# A nanobody against the enamine deaminase RidA

The starting nanobody covered a patch of RidA, an enamine deaminase from Actinomycetes, where a proline-bearing loop near the N-terminus lay beside the end of a helix. Acidic side chains flanked the patch. All structures and binding changes described here came from a prediction model, and none was measured in the lab.

Target sequence: MLVAKINERLSDIPGVAPGFGYAHAVTTSNGLAFVSGQIAVDADGNLVGANDLAAQTRQALTNLQNVLHALGADWTDLVKLTWFVTDTSGLQDLRDVRDEFLRPALGDQPNPASSLVQVAGLFRPEFLVEVEAVVAVGESGR

Starting nanobody: QVQLQESGGGLVQAGGSLRLSCAASGNIRSFRWVGWYRQAPGKEREFVAAIYSKGGTNYADSVKGRFTISRDNAKNTVYLQMNSLKPEDTAVYYCASDLFDYWGQGTQVTVSS

Computed backbone of the complex, before any changes:
Amino acid sequence: MLVAKINERLSDIPGVAPGFGYAHAVTTSNGLAFVSGQIAVDADGNLVGANDLAAQTRQALTNLQNVLHALGADWTDLVKLTWFVTDTSGLQDLRDVRDEFLRPALGDQPNPASSLVQVAGLFRPEFLVEVEAVVAVGESGR
Amino acid sequence: QVQLQESGGGLVQAGGSLRLSCAASGNIRSFRWVGWYRQAPGKEREFVAAIYSKGGTNYADSVKGRFTISRDNAKNTVYLQMNSLKPEDTAVYYCASDLFDYWGQGTQVTVSS
Repeated sequence: MLVAKINERLSDIPGVAPGFGYAHAVTTSNGLAFVSGQIAVDADGNLVGANDLAAQTRQALTNLQNVLHALGADWTDLVKLTWFVTDTSGLQDLRDVRDEFLRPALGDQPNPASSLVQVAGLFRPEFLVEVEAVVAVGESGR
Repeated sequence: QVQLQESGGGLVQAGGSLRLSCAASGNIRSFRWVGWYRQAPGKEREFVAAIYSKGGTNYADSVKGRFTISRDNAKNTVYLQMNSLKPEDTAVYYCASDLFDYWGQGTQVTVSS
């Protein structure tokens, strides 16, 4: 029986604020990476888009894109997205921004697996959205 | 081991241009990303720009539109073209890659008003 091993824990991502006590991504020996939930902070850790779901979604996906690129991956390597939102009343704004990132990269390919849940709150009250990912990463030398 | 070496810094008047080079001792395509960070005296090191193996680039907001990162695979070198320089761009510039265990001595950029 093979046991999956941790390959890397990536804490320092170009253009992304450091995490508080967590890695932004962890890669495994079986070709998957787990990307921590991204929130609407810029590289300095400052909130982007107060009270603005579309702006926060754009920043969170920009951070996710930076993590994907640092892994040597891109949007076509997404296996699954999981979304946490504090309010479901404005979700079309989130979906529109998501498509701004995903459609150019995927073309006619189907979207990744996706879950979206409403939560009572995120890390701080001003955050409206958080998105985490599972990513297919190539085996070294494959 | 692949090593990165910065060069091309100097003194320049505000509004001027410089091109920094980051030369790799090995195959620069083996990195998932190569990028530039900078550190001014008394400040923390900050991200400037990165170029990725899958393609694409990323820039800090403070330099977007003025700086361009590029890669020459044949020369194993990443370049940072810095245009429209401002005194706020004064710093030691460091080349880095996804192998963060090593930072070189950097190259000093000084922009006078």

Numbering runs sequentially along each chain, not by an antibody scheme. Initially, the binder's W33, F47 and A50 gathered around target P14, while its Y52 and N58 met the helix at H69 and N66. At the edges, binder R32 formed a salt bridge with target E8, and binder K54 with target D74 and D77. Each round mutated the parent sequence, meaning the best binder so far, and was compared with it.

## Round 1: A to T at position 50, N to R at position 58

Predicted affinity fell sharply, and the parent sequence was kept. In CDR2, A50 had rested against target P14 and N58 had hydrogen-bonded to target N66. The variant could not be placed reliably. Both replacements were larger, so either may have crowded the interface.

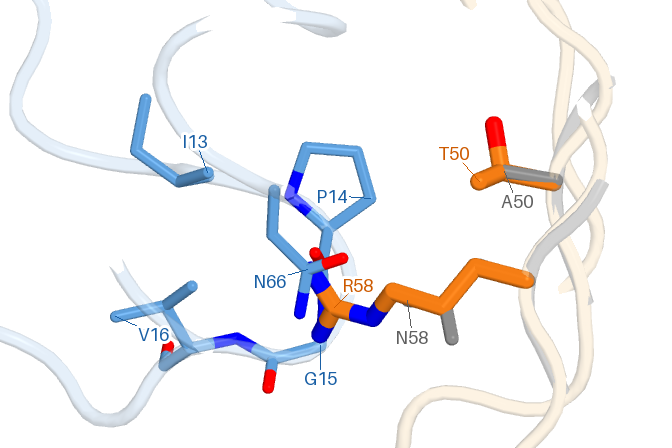
Mutations at binder positions 50 and 58 on the parent's pose, near target P14, G15 and N66, with old side chains gray, new ones orange and target residues blue. These views use one predicted model apiece and draw its polar contacts as dashes; the text follows the consensus of the predictions, so the two can differ.

## Round 2: A to R at position 50, K to Y at position 54

The modelled interaction got much weaker, and both mutations were dropped. No dependable pose emerged. Arginine put a long, charged chain where a methyl group had met target P14, while tyrosine could not reproduce K54's salt bridges with target D74 and D77. Either could explain the loss.

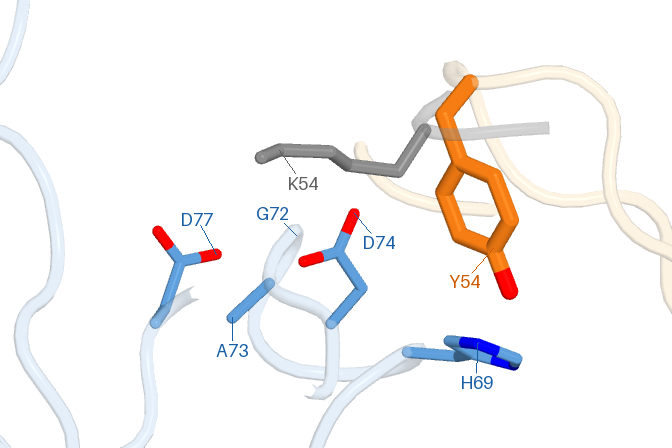
K to Y at position 54 on the parent's pose, beside target H69, G72, D74 and D77.

## Round 3: W to N at position 33

This variant was far inferior by the score and was set aside. The tryptophan, in CDR1, had lain against target P14 and A70, and with asparagine the model found no convincing placement. In this sequence context, the pose probably depended on the ring's broad nonpolar surface.

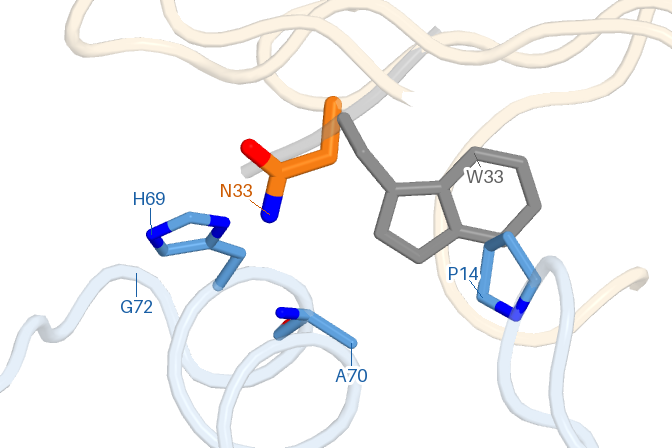
W to N at position 33 on the parent's pose, near target P14, H69 and A70.

## Round 4: D to R at position 101

Predicted affinity increased, and the variant became the parent sequence. D101, in CDR3, had made no consistent contact with the target. Arginine reached target D12, lying against it and forming a salt bridge. Swapping a short acid for a long, positive side chain plausibly suited this acidic stretch of the loop.

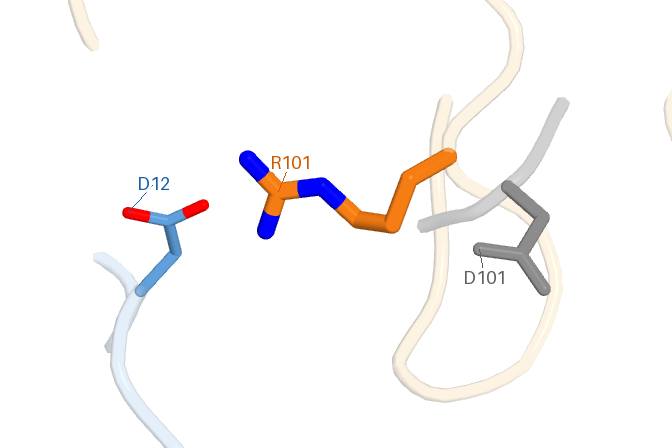
D to R at position 101, with target D12.

## Round 5: W to I at position 33

Predicted affinity dropped steeply, so tryptophan stayed. Its contacts with target P14 and A70 gave way to an uncertain pose. Isoleucine is also hydrophobic, but it is smaller, branched and unable to donate a side-chain hydrogen bond. Nonpolar character alone was apparently insufficient here.

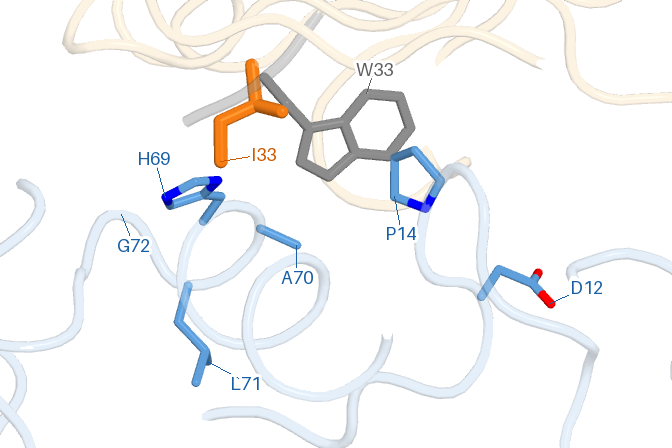
W to I at position 33 on the parent's pose, near target P14, A70 and L71.

## Round 6: Y to H at position 52, L to D at position 99

The modelled interaction weakened greatly, and the parent sequence stood. Y52 in CDR2 had covered target H69 and A70, and L99 in CDR3 had touched target R142. The variant had no trustworthy pose. Histidine offered less surface to the helix, and aspartate brought negative charge to the CDR facing target D12, but their effects could not be separated.

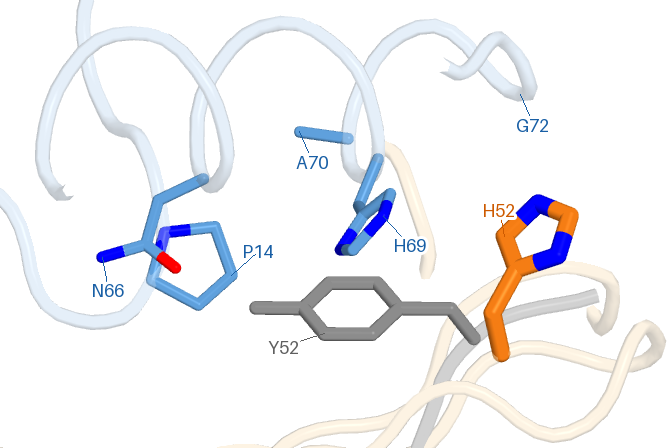
Y to H at position 52 on the parent's pose, near target N66, H69 and A70.

## Round 7: W to N at position 33, G to F at position 56

Predicted affinity rose substantially, and both mutations were carried forward. N33 kept the tryptophan's contacts with target P14 and A70 and added a hydrogen bond to the A70 backbone. In CDR2, F56 lay against target H69, where glycine had made no lasting contact.

The binder also shifted. In its framework, Y37 gained a hydrogen bond to the target's G15 backbone, F47 left target P14 and gained A43, and E46 came close to the like-charged target D44. Binder R32 lost contact with target L71 and G72.

The same asparagine had lowered predicted affinity in round 3, before F56 and R101 were present. The new ring may have supported a pose in which a small polar residue fitted, although F56 was never introduced alone.

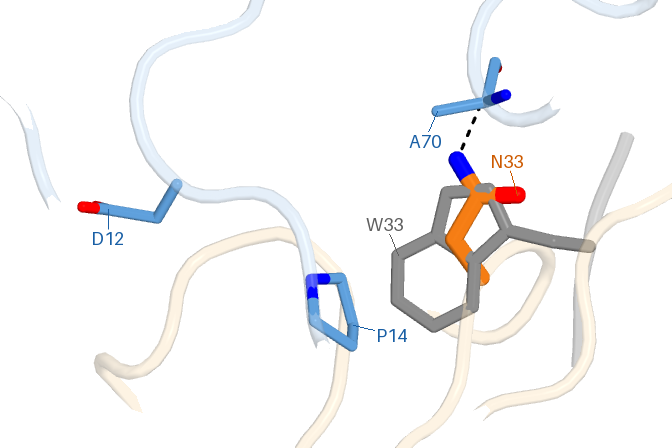
W to N at position 33, with target D12, P14 and A70.

## Round 8: F to M at position 100

Predicted affinity was essentially unchanged, and phenylalanine was retained. F100, in CDR3, had no persistent target contact, whereas the flexible methionine settled against target D12 and P14. The contacts did not explain why this brought no gain.

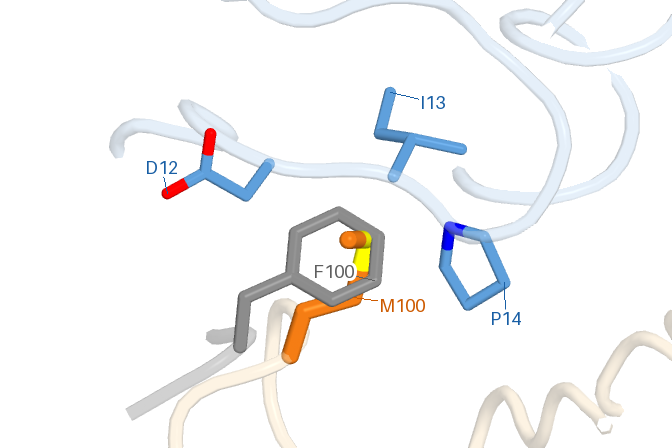
F to M at position 100, with target D12, I13 and P14.

## Round 9: F to G at position 56, F to N at position 100

The pair was much inferior by the score and was discarded. Glycine only grazed target H69, where the ring had rested, while N100 gained contact with target P14. Binder S53 and K54 picked up contacts with H69 and binder Y52 with target I13, but K54 lost its hydrogen bond to the target's G72 backbone. The result was consistent with N33 needing F56, though the second mutation left that unproven.

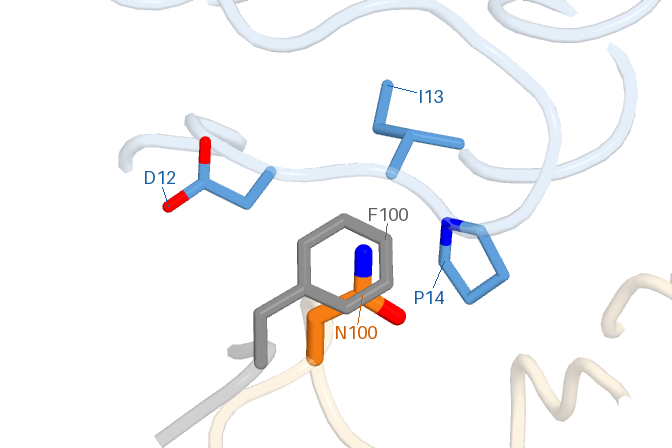
F to N at position 100, with target D12, I13 and P14.

## Round 10: V to I at position 34, N to D at position 58

Predicted affinity decreased sharply, and neither mutation was kept. V34 in CDR1 had only brushed target P14, and N58 had lain against target N66. The model could not settle on a pose. Aspartate may have placed an unpaired charge against the helix, or the larger isoleucine may have disturbed the binder's own packing.

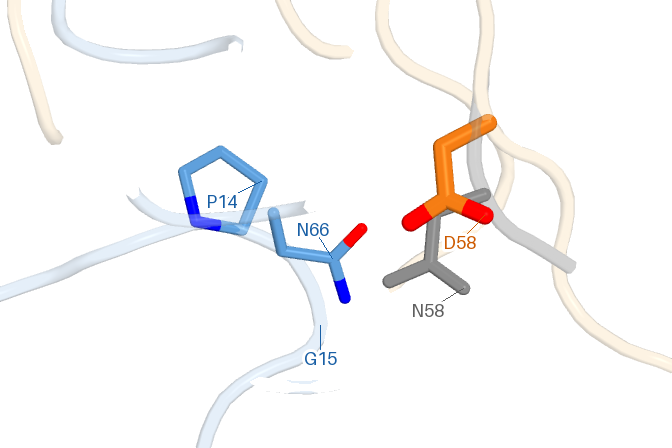
N to D at position 58, with target P14, G15 and N66.

## Round 11: F to Q at position 56, F to I at position 100

The modelled interaction became far weaker, leaving the parent sequence in place. The binder moved: Q56 held no regular contact in place of the ring on target H69, and the previously unengaged position 100 now skimmed target F123. As in round 9, both phenylalanines had gone. The loss at position 56 seemed the likelier cause, since position 100 had tolerated methionine.

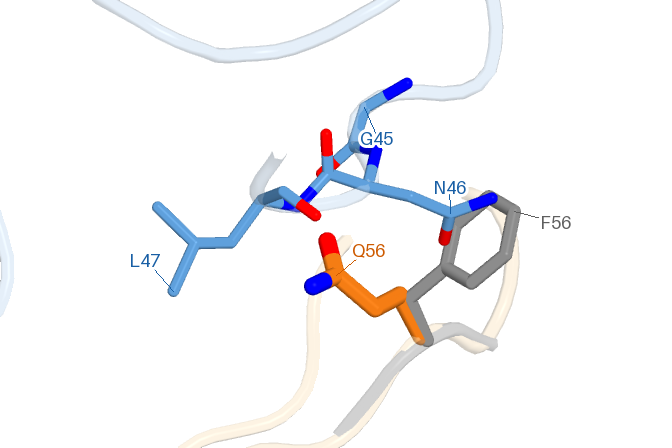
F to Q at position 56, with the old binder laid onto the new pose, near target G45, N46 and L47.

## Round 12: Y to D at position 52, N to D at position 58

Predicted affinity fell a long way, and the variant was rejected. Y52 had hydrogen-bonded to the target's P14 backbone and spanned N66, H69 and A70, with binder N58 also against N66. No credible pose remained. Two short carboxylates probably could not replace that link between loop and helix, and would be costly to bury.

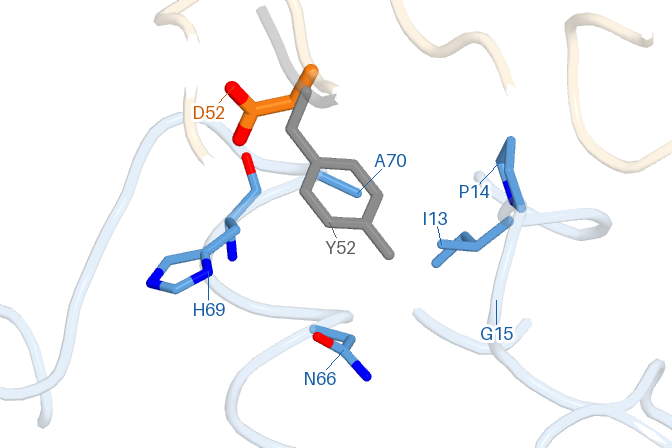
Y to D at position 52 on the parent's pose, near target P14, N66, H69 and A70.

## Round 13: S to V at position 53, L to P at position 99

This variant was superior by the score and became the parent sequence. V53 in CDR2 kept serine's glancing contacts with target H69 and G72 and added one with A70. P99 lightly touched target D12, where leucine had lacked a stable contact.

Nearby, the binder's F100 backbone gained a hydrogen bond to D12, and binder D98 came against D12 despite their like charges. Proline may have stiffened CDR3 in a useful shape, but valine could equally have contributed.

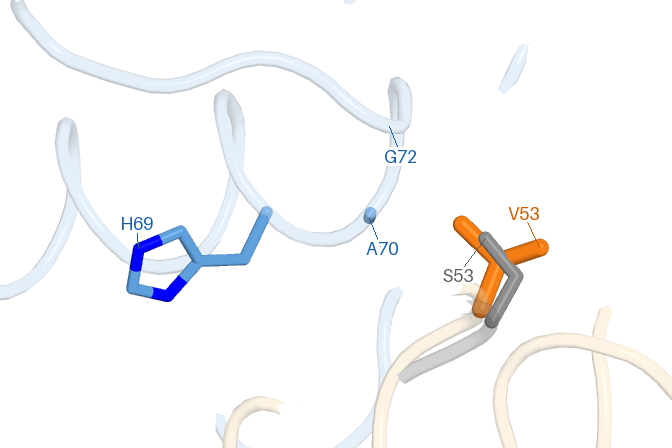
S to V at position 53, with target H69, A70 and G72.

## Round 14: G to Q at position 35

Predicted affinity decreased greatly, so glycine was kept. This CDR1 residue had been just within reach of target P14, and the glutamine variant could not be positioned with confidence. The absence of a side chain probably left room that the target's loop needed.

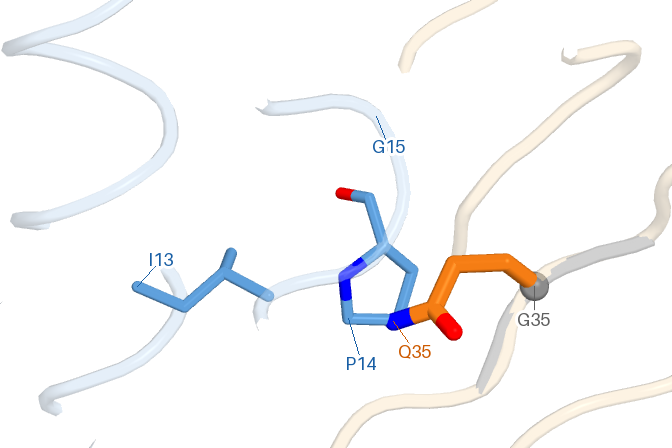
G to Q at position 35 on the parent's pose, near target I13, P14 and G15.

## Round 15: V to L at position 53, D to Y at position 98

The modelled interaction got weaker, and the parent sequence remained. L53 pressed on target G72 in place of valine's light contacts with H69, A70 and G72. Y98 removed the like-charge pairing and lay against target D12 and P14, and binder Y52 also gained packing against P14. However, the F100 backbone lost its hydrogen bond to D12. That bond may have been worth more than the added bulk, though neither mutation was tested alone.

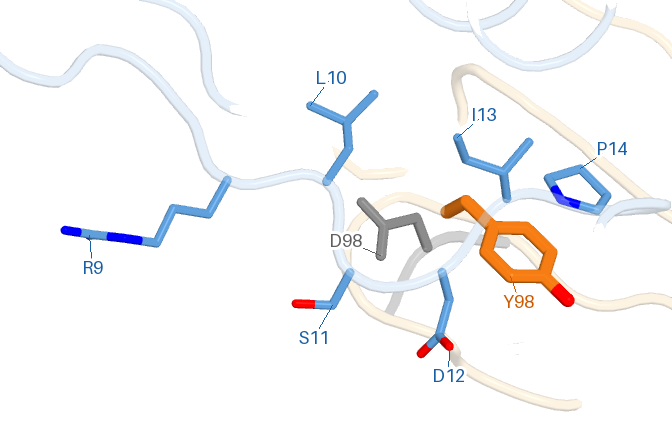
D to Y at position 98, with target residues R9 through P14.

## Round 16: N to D at position 33

Predicted affinity fell markedly, and asparagine stayed. N33 had touched target P14 and A70 and hydrogen-bonded to the A70 backbone, whereas aspartate kept no consistent contact. The binder shifted, and its D98 and F100 lost their contacts with target D12. The two side chains are nearly the same size, so the likely cause was exchanging a hydrogen-bond donor for a negative charge facing a backbone carbonyl.

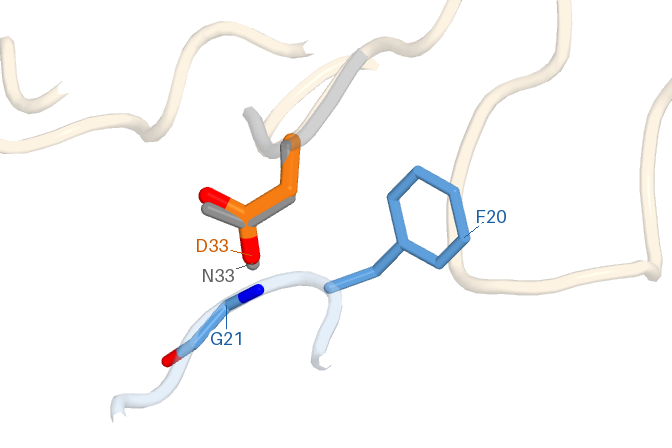
N to D at position 33, with the old binder laid onto the new pose, near target F20 and G21.

## The final design and what the target wants

The best design came from round 13. It carried N33, V53, F56, P99 and R101, had a confidently modelled interface, and far exceeded the start in predicted affinity.

Final nanobody: QVQLQESGGGLVQAGGSLRLSCAASGNIRSFRNVGWYRQAPGKEREFVAAIYVKGFTNYADSVKGRFTISRDNAKNTVYLQMNSLKPEDTAVYYCASDPFRYWGQGTQVTVSS

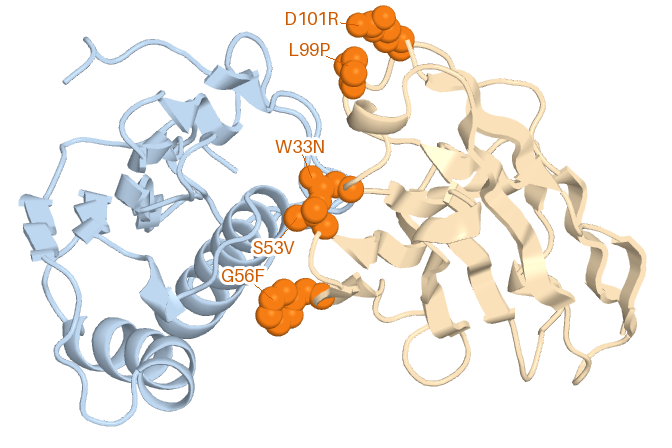
The whole final complex, with the target pale blue, the binder pale orange and side chains that differ from the start as orange spheres.

The predictions favored a close fit around target P14 and the neighboring helix. Binder G35 and A50 were best left small. Aromatics suited positions 52 and 56, with Y52 linking loop and helix and F56 covering target H69, although the evidence for both came from paired mutations. Position 33 favored a neutral asparagine bonding to the target's A70 backbone, but this was seen only alongside F56 and R101; without F56, tryptophan had been preferred.

Around that center, the model retained binder R32's salt bridge with target E8, Y37 and F47 at target G15, K54 at target G72, and a neutral N58 at target N66. Near target D12, it favored a CDR3 backbone hydrogen bond, which appeared with V53 and P99. It also preferred arginine to aspartate at position 101, although that salt bridge was not among the final contacts.

The predictions argued against added bulk at positions 35 and 50, losing the rings at 52 and 56, and new acids at 33, 52 or 58. Extra contacts, or the removal of a like-charge pair, did not necessarily raise predicted affinity.